The target is a hydrogenase maturation protease from the Methanomada group, with the sequence: MICVVGFGNLLLGDDGVGIRIIQRLKMMNLPNYVDVIDAGACGAILFSLIEKYDKIIVVDAVRSNHEIERIILMKASEIMKANERYYFSGHDLNLLDIFSMIESIYSDNLLDKICIIGVKIQKIEESLELSEKIMKSMEKTVNLITTNFLNEGDEIWKNH

The starting design is an 88-residue minibinder: MSEIEKKIKKFSDLLSKILRENFRNQDGNIDEIVEVQLSPLGKPHKITVGQLLEVAREFVIAKKTKNPEEKLKRLEETMEMLEEFASQ

A model of the two together, with the target as the first chain:
Amino acid sequence: MICVVGFGNLLLGDDGVGIRIIQRLKMMNLPNYVDVIDAGACGAILFSLIEKYDKIIVVDAVRSNHEIERIILMKASEIMKANERYYFSGHDLNLLDIFSMIESIYSDNLLDKICIIGVKIQKIEESLELSEKIMKSMEKTVNLITTNFLNEGDEIWKNH
Amino acid sequence: MSEIEKKIKKFSDLLSKILRENFRNQDGNIDEIVEVQLSPLGKPHKITVGQLLEVAREFVIAKKTKNPEEKLKRLEETMEMLEEFASQ
């Protein structure tokens, strides 16, 4: 079972990109083993999903004080080691705190279930629309997910 | 196994059980009420998701503490925190 879970707020412009990606994916004919979930700003849902799914793709807006790619792709363990270079939109709970809890309370092996796709944004502001730049990033991310991440044999899920 | 490692394992097993039982069918709203069982013979207690996650965060800090005496103190304080939340 594979889960694509999006975070964000549709009322905050580009910060809603994760949710917009989820909305687009729900309109598609995806394999029966794929669930698509709109989590809003509720980071704690990951505690439920980690028990139910073999692979979890987190989709969220990301900001950084460093120069980063427009779309980042990292395992949860890699994000934790990045020394707080990435700021995600999970407003009620910090995703990094949740990953630390999973690692410390359950096991670090469960973190290997989680991959993060971050869409780089510049600012958060009240708006019901994505900026044109982020709309293009959303389109690329939808294609990336559907062509590269929805099969268990895909390269992102392989261990070295 | 050292006494500290036994305490870590015991508390980790407790927390993982609480998280598994309360988040299997829930979406994790921090104001939502969850039930915790601190003793096999006692009645379940009610705390908020936010309180449970605060305890879990303090456990992570305690587990990462290197000094053995400080680590033990933090572990005991974390367990007391859970008991205080549950006693309300």

The site on the target is mostly helical. It offers hydrophobic side chains, including F47, L93, M101, I105 and Y106, together with the serines S48, S100 and S104 and the acidic E51 and D97. Every structure here is computed, and every effect on binding comes from a model's assessment of the predicted interface, not from measurement.

The binder meets this site with two helices. On helix 1, L15 and L19 lie against target I105, with L19 also reaching target Y106, and S12 hydrogen-bonds to the backbone of target I105. R20 forms a salt bridge with target E51, while F23 rests on target F47 and makes a backbone hydrogen bond to target S48. On helix 2, L53, A56, F59 and V60 cover hydrophobic surface, R57 pairs with target D97, and K63 hydrogen-bonds to the backbone of target S104.

Each step makes substitutions in the binder and is compared with the parent sequence, meaning the best design so far.

Step 1 is N29L, and computed binding is essentially unchanged. The binder's N29 sits in a loop and only grazes target C42, and the leucine finds no lasting partner. A hydrophobic side chain has little to offer without a surface to bury itself against. The parent sequence keeps N29.

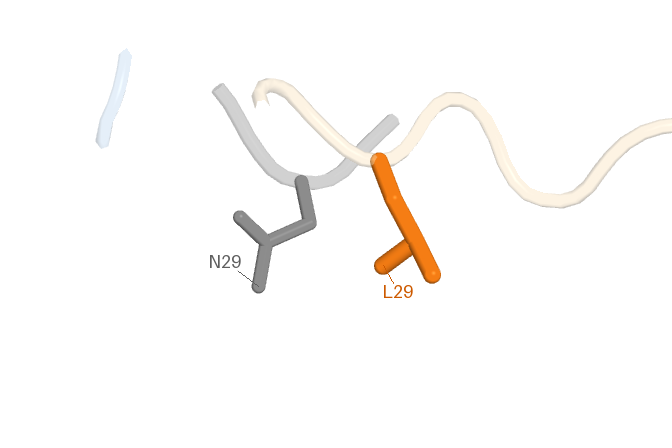
N29L, with the old side chain in gray and the new one in orange; target residues, blue in close-ups, are too distant to be drawn here. These views use one predicted model apiece and draw its polar contacts as dashes; the discussion ignores those that don't recur across predictions.

Step 2 combines L19F and A56Y, and is predicted to weaken binding greatly. In the parent, L19 touches target I105 and Y106, and A56 lies against target M101. The variant cannot be placed reliably, so its contacts are unknown. Tyrosine may be too large for the alanine's space, but the pair does not isolate that effect.

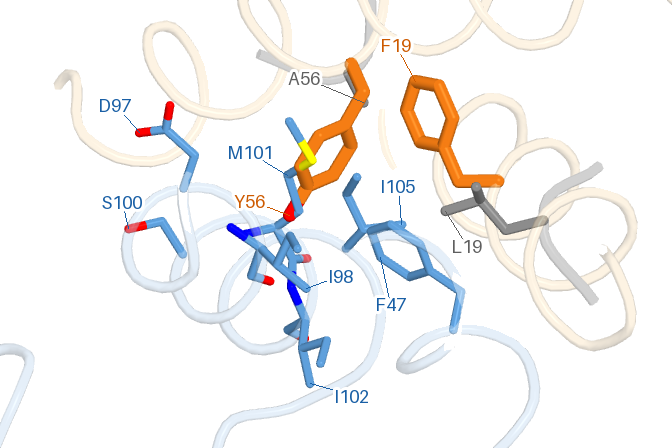
L19F and A56Y laid onto the parent's pose, near target F47, M101 and I105.

With S12F and R20N in step 3, computed binding drops sharply. No dependable complex emerges. Both substitutions remove polar links from helix 1: phenylalanine lacks the hydroxyl that bonds to the backbone of target I105, and asparagine lacks the charge that pairs with target E51. Either loss could matter.

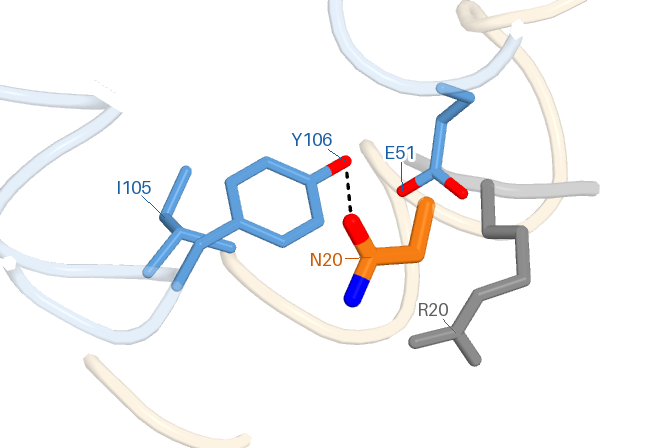
R20N beside target E51, I105 and Y106.

Step 4, V60W alone, is predicted to weaken binding severely. The valine on helix 2 fits against target S100 and M101, whereas the tryptophan variant has no well-defined position on the target. The likely lesson is steric, since a spot that suits a compact hydrophobic group need not have room for an indole ring.

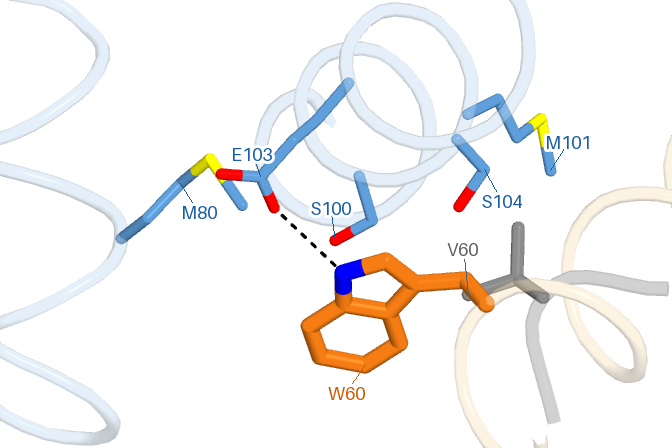
V60W with target M80, S100, M101 and S104.

Step 5 brings L15F and A56R, and computed binding falls a long way. The original residues touch target I105 and M101 respectively, and the variant's placement is too uncertain to read. A long, charged arginine beside the target's methionine is a plausible cause, although the larger ring at binder position 15 may contribute.

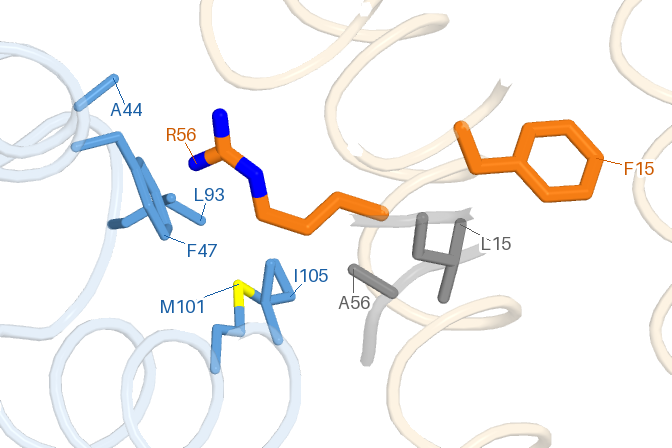
L15F and A56R among target F47, L93, M101 and I105.

In step 6, A56L with R57E is predicted to make binding much weaker. Again there is no trustworthy arrangement to inspect. Leucine adds bulk where alanine meets target M101, and glutamate puts a negative charge where arginine pairs with target D97. Crowding and charge repulsion are both reasonable suspects.

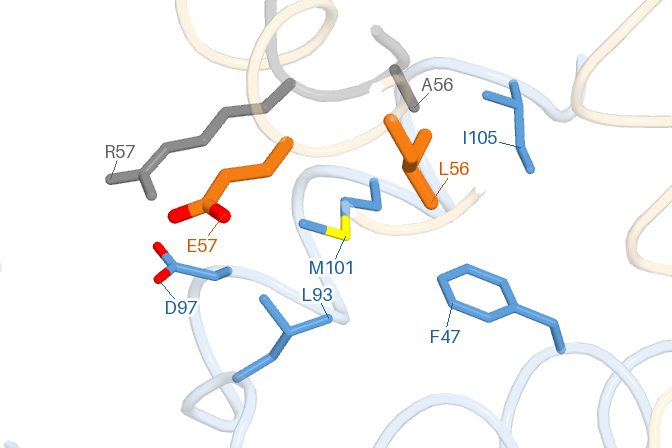
A56L and R57E facing target L93, D97 and M101.

Step 7 is R20Y, and computed binding goes down steeply. Tyrosine cannot reproduce the salt bridge to target E51, and the binder no longer docks convincingly. This single substitution suggests that the starting design depends on its arginine here, which also fits step 3. The parent is still the starting sequence.

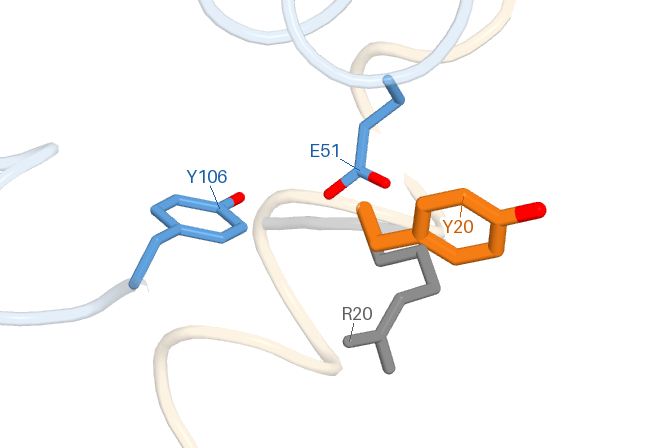
R20Y next to target E51 and Y106.

Step 8, E54K, is predicted to strengthen binding. Neither residue at this helix 2 position holds a steady contact with the target, but contacts shift along helix 1. Binder S16 gains a hydrogen bond to the backbone of target I105, F23 reaches that same isoleucine, and R24 replaces R20 as the partner of target E51. Meanwhile L15 leaves target I105 and L19 leaves target Y106.

Direct contacts at position 54 do not explain the gain, though the charge reversal may suit a site with acidic residues. E54K enters the parent sequence.

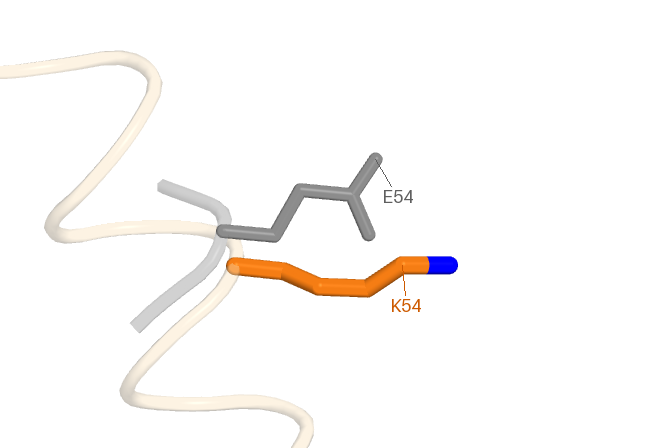
E54K, with no target residue near enough to be drawn.

Step 9 pairs R57N with F59Y, and computed binding goes down. In this parent, R57 only brushes target L93, D97 and M101, and the asparagine settles against the methionine. Binder Y59 keeps the phenylalanine's contacts with target S104 and I105. The contacts reveal no clear penalty, so the lost charge and the added hydroxyl both remain candidates.

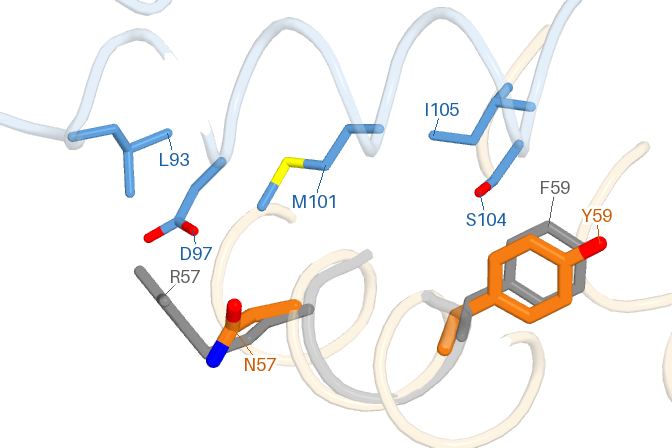
R57N and F59Y with target D97, M101, S104 and I105.

F23Y and K64F, in step 10, are predicted to weaken binding by a wide margin. Binder F23 lies against target F47 and I105, while K64 scarcely reaches target S100. The variant has no reliable binding mode. A hydroxyl may be hard to accommodate in the hydrophobic surroundings of F23, but K64F cannot be excluded.

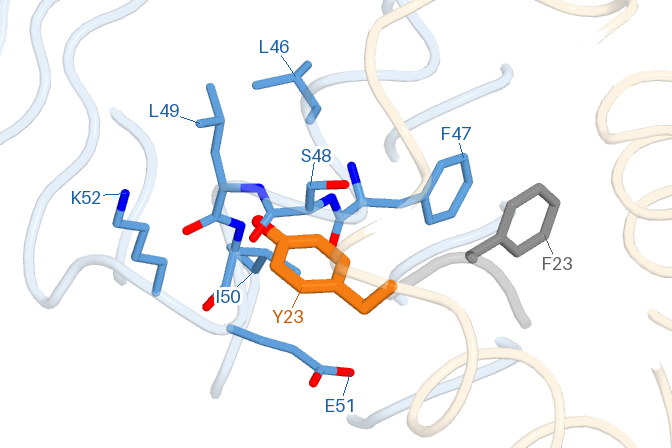
F23Y superimposed on the parent's pose, near target F47, S48 and E51.

Step 11 makes F23I alone, and computed binding decreases. Isoleucine still touches target F47 but gives up target I105 and the backbone hydrogen bond to target S48. Binder R24 also loses its backbone bond to that serine, and L53 shifts from target A44 to F47. The shorter, branched side chain seems to seat this end of helix 1 less well.

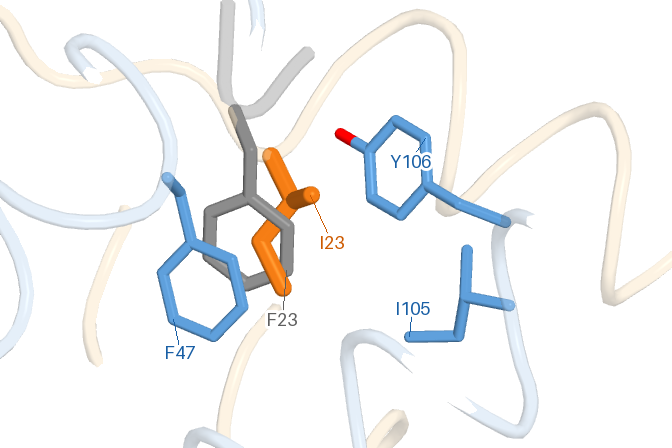
F23I beside target F47, I105 and Y106.

For R57N with F59I in step 12, the prediction is far weaker binding. The parent's F59 lies on target S104 and I105, and the variant cannot be positioned with confidence. Step 9 shares both R57N and this parent, so the comparison isolates position 59: isoleucine does worse than tyrosine, perhaps because a flat ring covers this surface better.

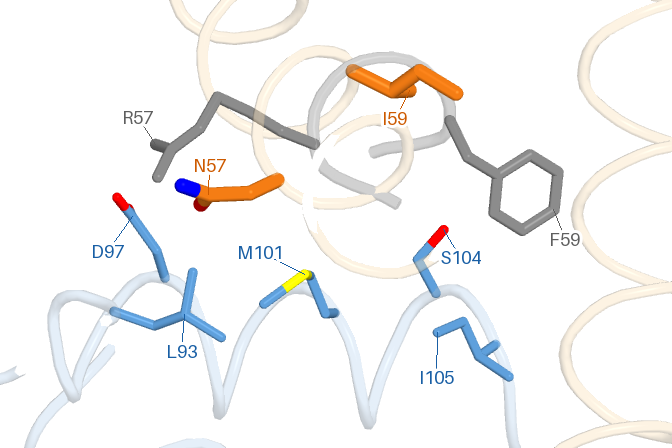
R57N and F59I with target D97, M101, S104 and I105.

Step 13 introduces R57Y and K63Y, and computed binding plunges. Both original residues touch the target only lightly, R57 around target D97 and K63 at target S104, and no credible complex shows what the tyrosines do. Exchanging flexible, positive side chains for rings may cost both fit and electrostatic attraction.

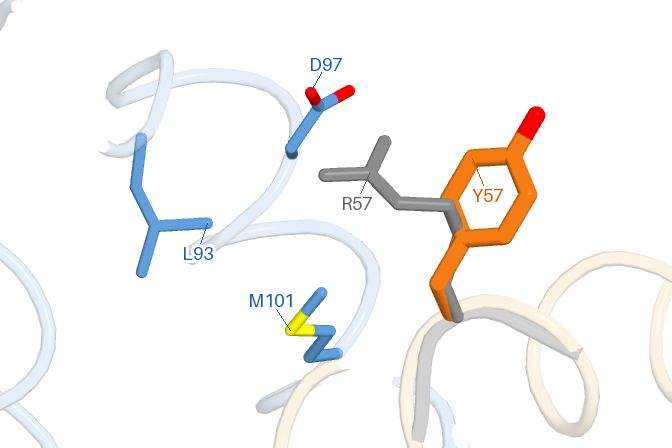
R57Y laid onto the parent's pose, with target L93, D97 and M101.

Step 14, S16F, is predicted to weaken binding drastically. The serine on helix 1 hydrogen-bonds to the backbone of target I105, and the variant's placement is unresolved. Phenylalanine cannot make that side-chain bond and is probably too large for so close an approach. The parent still carries only E54K.

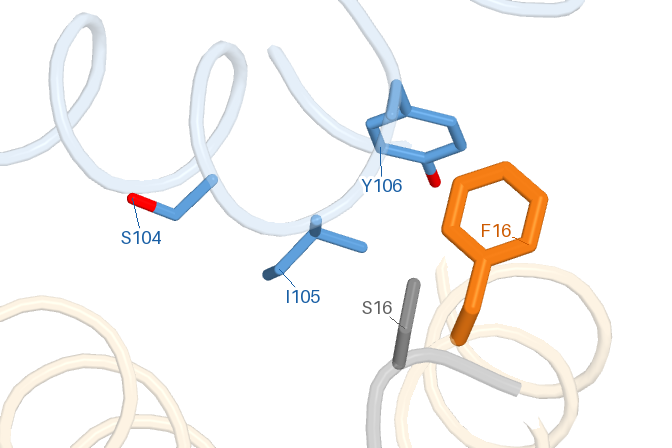
S16F overlaid on the parent's pose, beside target S104, I105 and Y106.

Step 15 combines L19F and R57K, and computed binding goes up. Where L19 touches only target I105, F19 spans target F47, I105 and Y106. Binder K57 replaces the arginine's glancing contacts with packing against target D97 and M101 and a salt bridge to the aspartate. Elsewhere, S12 bonds to the backbone of target S104, and L15 and S16 settle against target I105. The hydrogen bonds from binder S16 and R24 are lost, as is the contact of F23 with target I105.

Either substitution could supply the gain, and both join the parent sequence. Since F19 is accommodated here, A56Y becomes the likelier culprit in step 2, although the backgrounds differ.

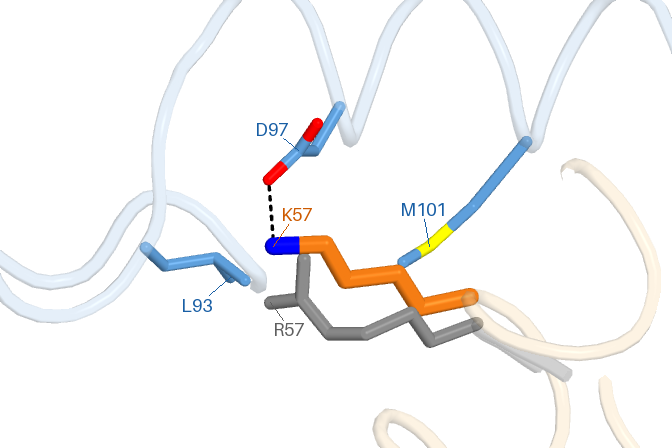
R57K facing target L93, D97 and M101.

In step 16, F23L and Q26F leave computed binding about where it is. Binder L23 keeps target F47 but loses the backbone hydrogen bond to target S48. In the loop, position 26 trades its own backbone bond to that serine for packing against target A44, while R24 regains a bond to the serine. Gains and losses may cancel, and the parent is unchanged.

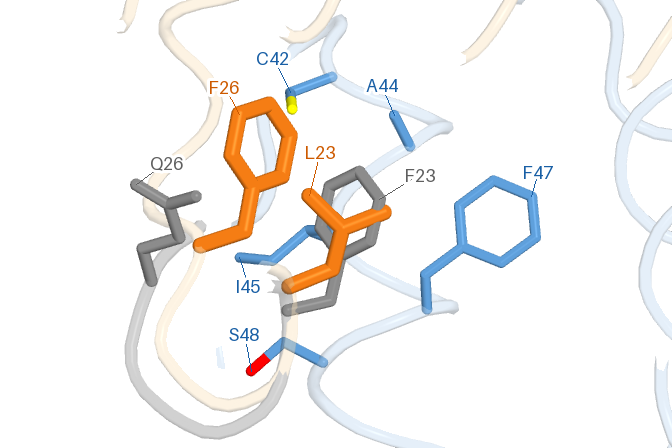
F23L and Q26F near target C42, A44, F47 and S48.

Step 17, Q26F with A56G, is predicted to strengthen binding. Binder F26 again gives up the backbone bond to target S48, but now lies across target C42, A44 and I45. G56 only skims target M101 and I105, whereas alanine rests on the methionine. Binder R24 gains a backbone bond to target S48, and L53 reaches target A44.

Glycine usually costs helix stability, so the broader hydrophobic contact of F26 is an appealing explanation. Removing a methyl group might also let helix 2 settle differently, and no variant separates the two effects. Both substitutions are carried forward.

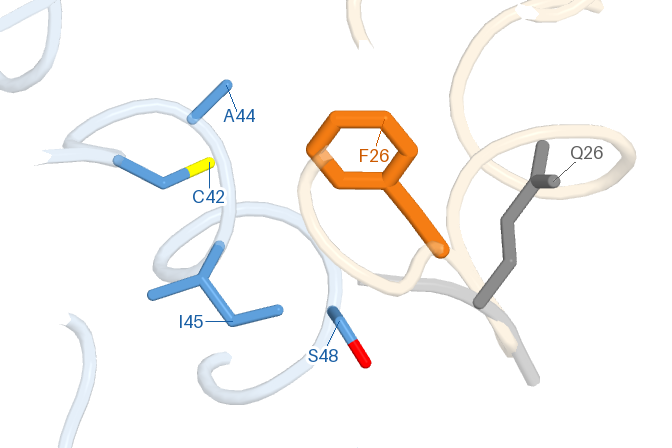
Q26F with target C42, A44, I45 and S48.

Step 18 pairs F23L with F59Y, and computed binding goes down. L23 retains target F47 without the backbone bond to target S48, and Y59 retains target S104 but loses I105. Binder R20 picks up contacts with target I105, and F26 a backbone bond to target S48. However, binder S12, L15 and F19 lose their links to target S104, I105 and F47 respectively. Poorer coverage of the hydrophobic patch may explain the decline, and neither substitution is kept.

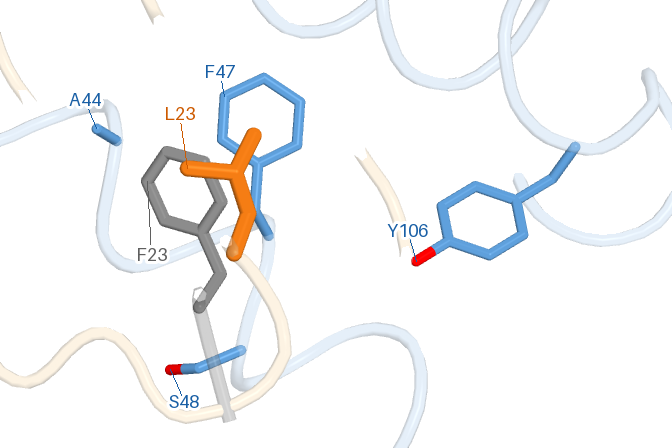
F23L among target A44, F47, S48 and Y106.

The best design overall comes from step 17 and carries L19F, Q26F, E54K, A56G and R57K. Its interface is modelled with confidence, and it is predicted to bind far more strongly than the starting design.

Its sequence is: MSEIEKKIKKFSDLLSKIFRENFRNFDGNIDEIVEVQLSPLGKPHKITVGQLLKVGKEFVIAKKTKNPEEKLKRLEETMEMLEEFASQ

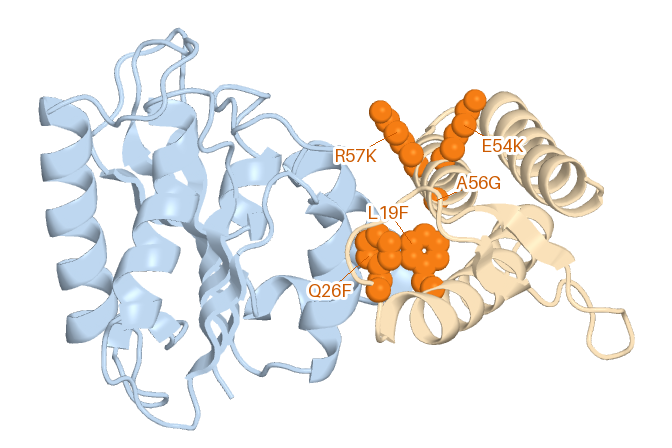
The whole final complex, with the target in pale blue, the binder in pale orange and the side chains that differ from the start as orange spheres.

Against this target, the predictions favor broad hydrophobic coverage with aromatic rings in particular places. Binder F19 spans target F47, I105 and Y106, F23 rests on target F47, and F59 covers target S104 and I105. In the loop, F26 extends the interface to target C42, A44 and I45. The aliphatic L15, L53 and V60 complete the binder's packing, while positions 16 and 56 do best with small residues.

Around this core, the predictions favor positive charge and hydrogen bonds. Binder R20 pairs with target E51, K57 with target D97, and lysine is preferred to glutamate at 54 even without a direct contact. Binder S12 and K63 bond to the backbone of target S104, K64 to target S100, and the backbones of F23 and R24 to target S48.

The clearest things to avoid, each predicted to weaken binding on its own, are large rings at binder positions 16 and 60, tyrosine at 20 and isoleucine at 23. Paired substitutions also argue, less directly, against enlarging 56, removing the positive charge at 57 or replacing the phenylalanine at 59.